Mutations in a nanobody against a Streptomycetaceae I36 peptidase inhibitor

The target was a Streptomycetaceae protein of peptidase inhibitor family I36: MRYRTVASYAPAAAALLVLAMPTGTAQAATGTFFYHEQPGDLERSLTNPADNTCFNLGNGGGRISNQTNRVANVYFQSNCSGGIFGFFNPGDNGTLPEYHSVRFTEFPP

The starting nanobody, numbered sequentially, was: QVQLVESGGGLVQAGGSLRLSCAASGFTSRILVMAWFRRAPGKEREFVAAIYVINGEALYTDSVKGRFTISRDHAKNTVSLQMNSLRPEDTAVYYCAALGKDYRRRELDVYWGQGTRVTVSA

Co-folded model of the target and the binder:
Amino acid sequence: MRYRTVASYAPAAAALLVLAMPTGTAQAATGTFFYHEQPGDLERSLTNPADNTCFNLGNGGGRISNQTNRVANVYFQSNCSGGIFGFFNPGDNGTLPEYHSVRFTEFPP
Amino acid sequence: QVQLVESGGGLVQAGGSLRLSCAASGFTSRILVMAWFRRAPGKEREFVAAIYVINGEALYTDSVKGRFTISRDHAKNTVSLQMNSLRPEDTAVYYCAALGKDYRRRELDVYWGQGTRVTVSA
């Protein structure tokens, strides 16, 4: 719960008094990934999803619109298992019958 | 005109084998995935197996792992499902599916065959 750390280590010189936040390499997509859950064709979204992180989509099925700047890798099963059913480049759309998770990457698989 | 045509279904006794085939024709989109789904009487369609075209990776639902094998004949643009050790629970209409990407439209489309019936008797 207290994992927020103050940014920046001091350079080799005098600024050592600020506890540096680790330089994060974690990046996030910019934009919104839209998907649907069944039954009811309920629109859902993920905004600015973290890179290389698995997101479970529940009972996904129906229209997908990848309006992020990352590739959306959409999986047959939860927890990014069971293989990639489809990948959506930035700006790609499509309708998939069933999907349960997604991971965002810089390059397609 | 995009067409997927399944064949190879039929009646078989439990413990037997069948090989399903699906011929794809008329595609203008790049095919990324070819897959088999099935629908048992009174149930919703479920995923069975898929093969990723670019790298040949095959994926299976848990209930068929070790019994079913998906394969693709690149030269004939066909996908096959070898089904061994069949059980009555495998009784269903089996559908071939292809996921294609239309890069001009930026759209991923799924195309379906009409299905082939598999009946596994006790």

All structures and binding effects described here were computed, and none was measured.

The first mutant, L108W in CDR3, was predicted to boost binding. The leucine had rested against target F88 and D92, with a main-chain hydrogen bond to N93. Tryptophan kept F88 and that bond, gave up D92, spread across G86, F87 and L96, and hydrogen-bonded to the F87 backbone. The broad indole probably covered these strands more fully, and the mutant became the incumbent.

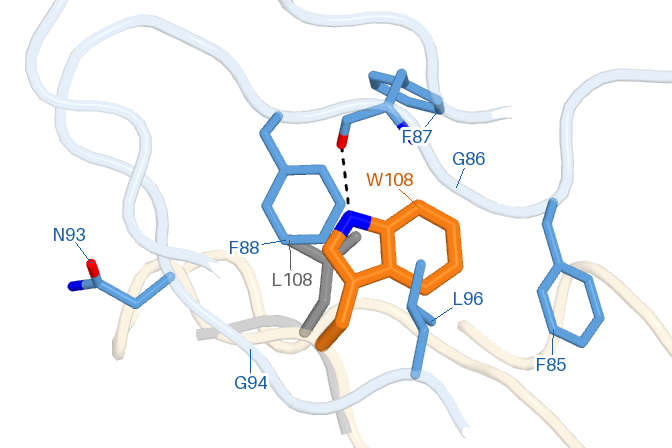
L108W, with the old side chain in gray, the new one in orange, and target residues including F87, F88 and L96 in blue. In every panel, a dashed line is a polar contact in that particular model; a bond that most other predictions lack is treated as absent in the text.

With K101L, also in CDR3, predicted binding was weaker than the incumbent's. Lysine had lain against target F87 and formed a salt bridge with D92, whereas leucine found no steady partner. Reach and positive charge both seemed useful here, and K101 stayed.

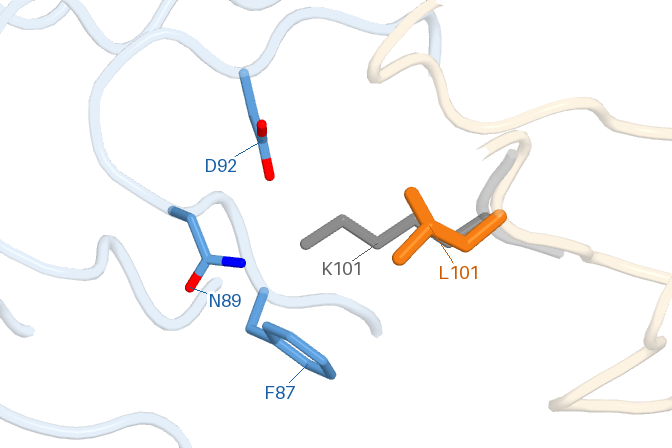
K101L beside target F87, N89 and D92.

E107L was likewise predicted to diminish binding. This CDR3 glutamate had paired with target R63 and touched N93 and G94. Leucine retained only N93, suggesting that a hydrophobic side chain could not make up for the lost charge pair and packing.

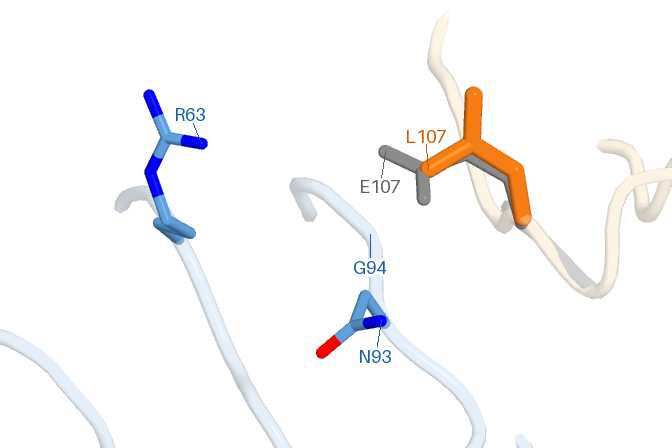
E107L with target R63, N93 and G94.

Next door, R106Y made predicted binding much weaker. Arginine had gripped target P90 through N93, with a hydrogen bond to the P90 backbone, packing on G91, a salt bridge to D92 and main-chain pairing with N93. The tyrosine mutant could not be placed reliably, so its contacts were unknown, but losing the cation beside D92 was a plausible cause.

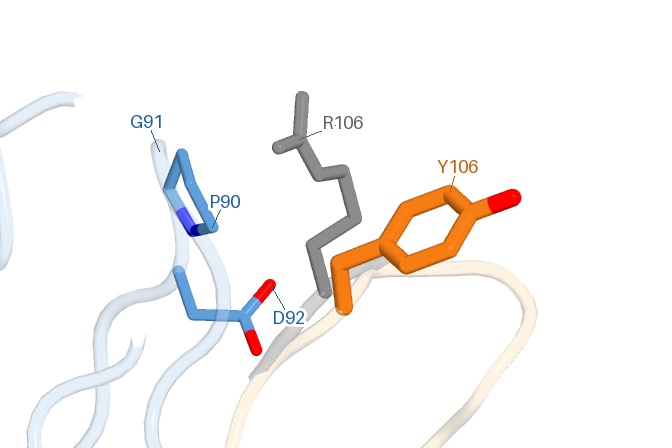
R106Y near target P90, G91 and D92.

V110Y, further along CDR3, was predicted to diminish binding. Valine had only grazed target T95, L96 and P97, and tyrosine packed against them all. The fuller contact did not explain the result, and the incumbent kept its valine.

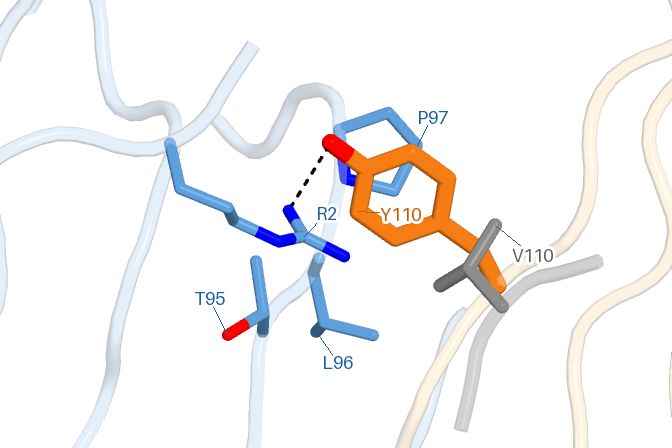
V110Y alongside target T95, L96 and P97.

In CDR2, Y52F left predicted binding about the same. Removing the hydroxyl cost a hydrogen bond to the backbone of target I84, while the ring stayed on I84 and also met G83. The bond apparently contributed little overall, and the mutation was not adopted.

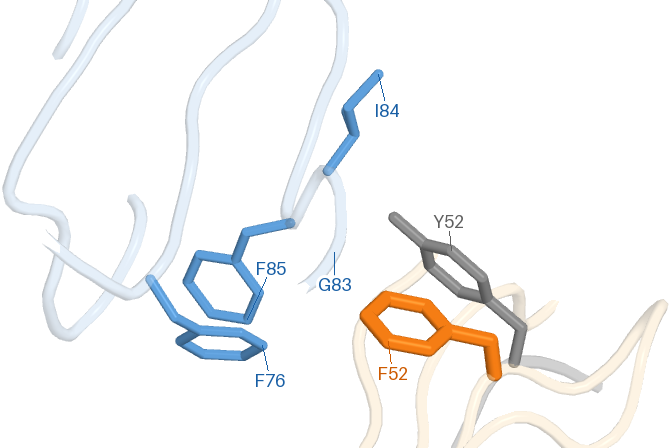
Y52F with target G83, I84 and F85.

Predicted binding grew stronger with L99I in CDR3. Isoleucine preserved the leucine's contact with target F85 and added P97. Nanobody V110 also settled against P97, and W108 gained a main-chain hydrogen bond with target T95, although R106 came off target G91. Branching nearer the backbone may have seated the loop better. L99I joined L108W in the incumbent.

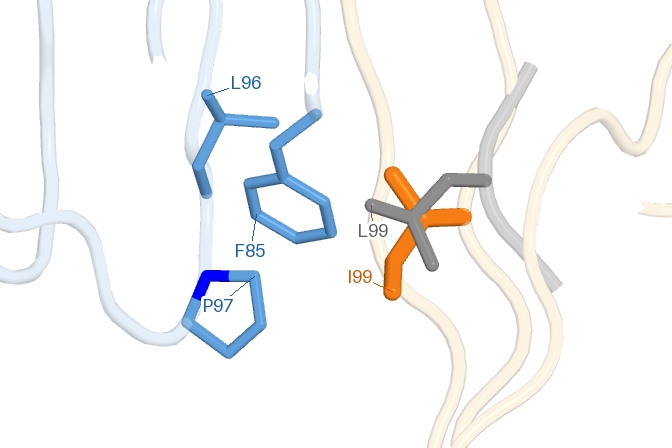
L99I among target F85, L96 and P97.

W108S was predicted to diminish binding sharply. Tryptophan had covered target G86, F87, F88, G94 and L96, and with serine no dependable binding arrangement emerged. So small a polar group presumably could not replace the indole's packing surface.

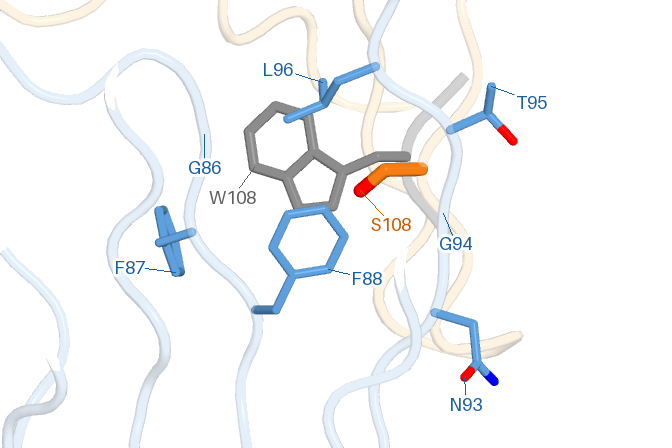
W108S with target G86, F87, F88, G94 and L96.

The CDR1 mutation V33F gave weaker predicted binding and was dropped. Both side chains touched target F85, so the ring gained no new partner, while nanobody Y52 lost its packing against target I84. The extra bulk may have disturbed the neighboring loop.

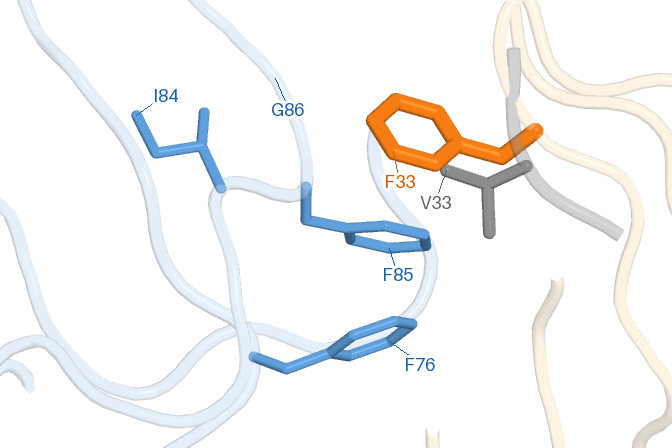
V33F near target F76, I84 and F85.

For E107S, predicted binding was far weaker. Glutamate had packed against target N93 and G94, which serine scarcely reached. The salt bridge to target R63 was not evident in this incumbent, so its loss could not simply be blamed. Together with E107L, the result suggested that both length and polarity or charge mattered.

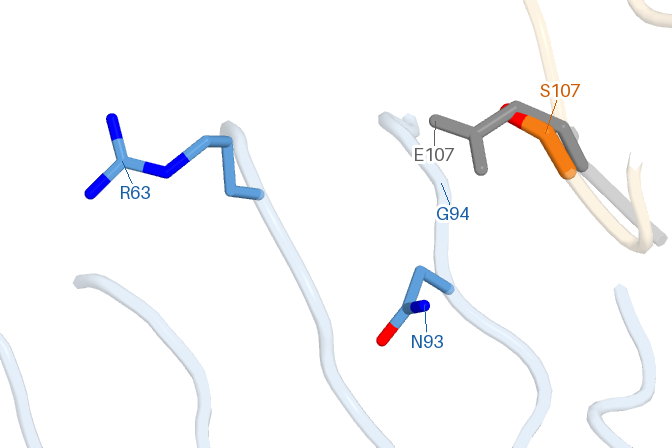
E107S beside target R63, N93 and G94.

L59S in CDR2 made no appreciable difference to predicted binding. Leucine had touched target F76 and G82; serine let go of F76 but stayed on G82 and hydrogen-bonded to its backbone. Several CDR3 contacts shifted too. The new bond may have offset the lost packing, and the incumbent was unchanged.

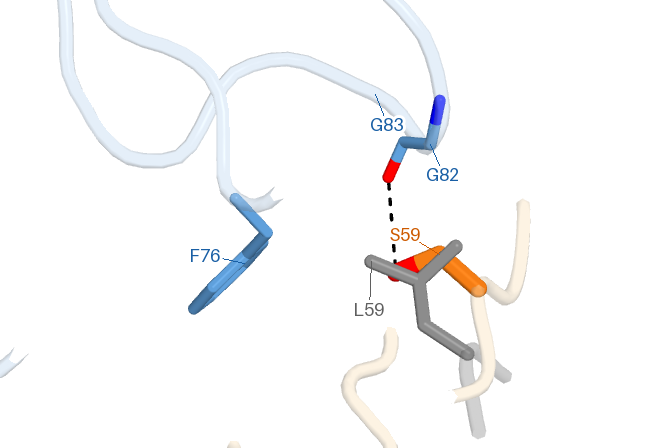
L59S with target F76, G82 and G83.

Y52H was predicted to boost binding. In the incumbent, tyrosine had packed against target G83 and I84 and hydrogen-bonded to both backbones. Histidine shed those bonds, kept the packing and added F85, while nanobody L59 picked up target Q77. As with Y52F, the hydroxyl looked dispensable, and the smaller ring perhaps fitted more closely. Histidine was carried forward.

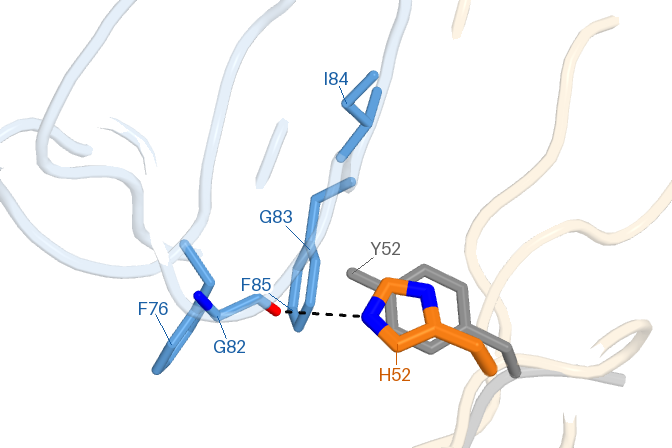
Y52H alongside target G83, I84 and F85.

L32F in CDR1 also brought stronger predicted binding and entered the incumbent. Leucine had sat against target I84 and F85, whereas phenylalanine lay against F87, and nanobody V110 gained contact with target T95. Pairing one aromatic residue with another was a likely source of the benefit.

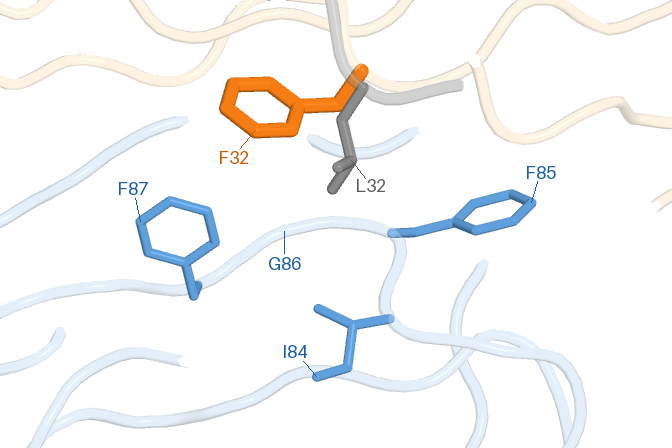
L32F with target I84, F85 and F87.

With L59I, predicted binding was essentially unchanged. Isoleucine held on to target F76 and G82 but missed Q77, which implied that this contact was a minor one. Leucine remained.

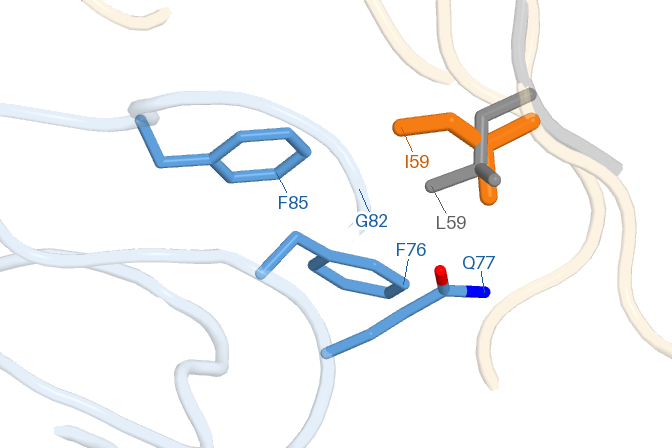
L59I near target F76, Q77 and G82.

The reversion W108L was predicted to diminish binding greatly. Leucine still touched target G86, F88 and L96 and paired with the N93 backbone, but it lost the packing on F87 and G94 and the hydrogen bonds to F87 and T95. Nanobody K101 gained contacts with target F87 amid other shifts, evidently without compensating. Hydrophobicity alone seemed insufficient at this position.

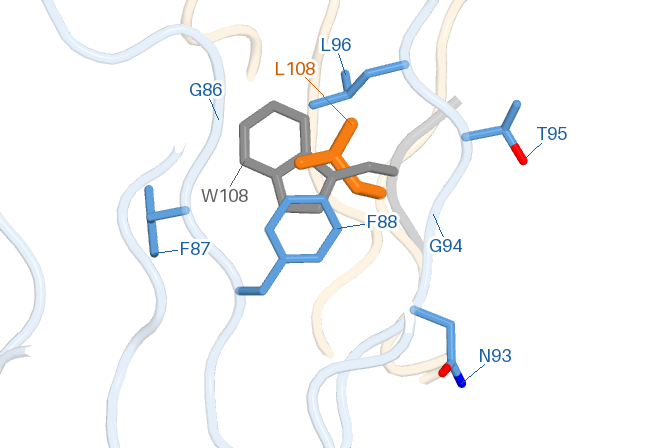
W108L among target F87, F88, G94, T95 and L96.

F32W had little effect on predicted binding. Tryptophan maintained the phenylalanine's contact with target F87, added F85 and hydrogen-bonded to the I84 backbone. The contacts did not reveal why these additions brought no gain, and phenylalanine was retained.

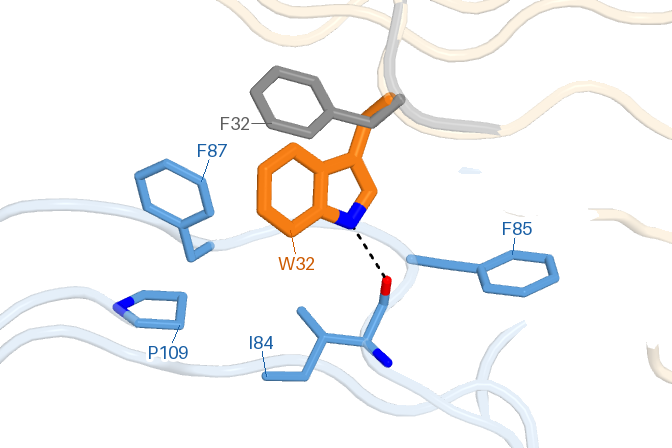
F32W beside target I84, F85 and F87.

Predicted binding was weaker with L59N. Asparagine stayed on target G82 and exchanged F76 and Q77 for G83. Elsewhere, nanobody H52 lost target G83 and I99 lost target P97, while framework residues gained contacts. Since serine had been tolerated without touching F76, the wider rearrangement was a likelier cause than polarity alone.

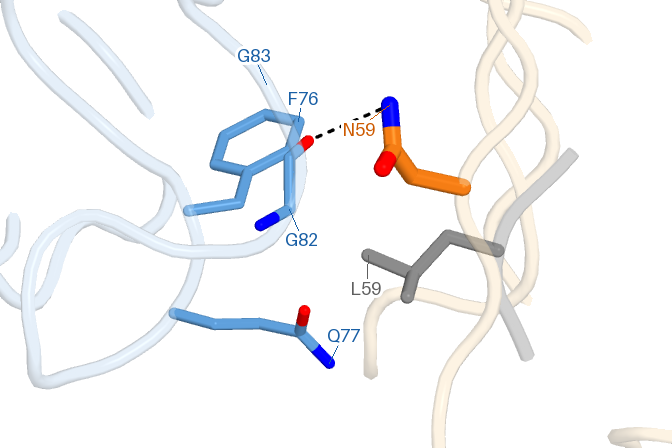
L59N with target F76, Q77, G82 and G83.

The best design overall was L32F+Y52H+L99I+L108W, with far stronger predicted binding than the starting nanobody and a confidently modelled interface. Its sequence was: QVQLVESGGGLVQAGGSLRLSCAASGFTSRIFVMAWFRRAPGKEREFVAAIHVINGEALYTDSVKGRFTISRDHAKNTVSLQMNSLRPEDTAVYYCAAIGKDYRRREWDVYWGQGTRVTVSA

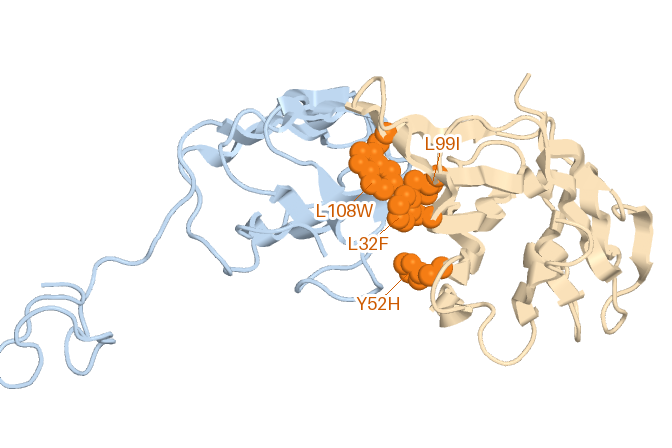
The whole final complex, with the target in pale blue, the nanobody in pale orange and side chains that differ from the start as orange spheres.

The predictions favored a binder whose CDR3 paired with the target backbone at N93 and T95 and laid tryptophan 108 across the surface around target F87, F88 and L96. Beside it they favored long, charged side chains, with K101 and R106 facing target D92 and E107 facing target R63. Compact, branched hydrophobic residues suited nanobody positions 33, 99 and 110 around target F85 and P97. An aromatic ring at 32 suited target F87, and histidine at 52 suited target G83 to F85. Framework F37 and W112 rested on target P97, and F47 on target F76, though none was varied.

Nanobody position 59 was more forgiving, accepting leucine, isoleucine or serine but not asparagine. The predictions argued most strongly against shrinking W108, putting tyrosine in place of R106 or cutting E107 back to serine. They also disfavored leucine at 101 or 107 and bulky rings at 33 or 110, even where the larger side chain touched more of the target.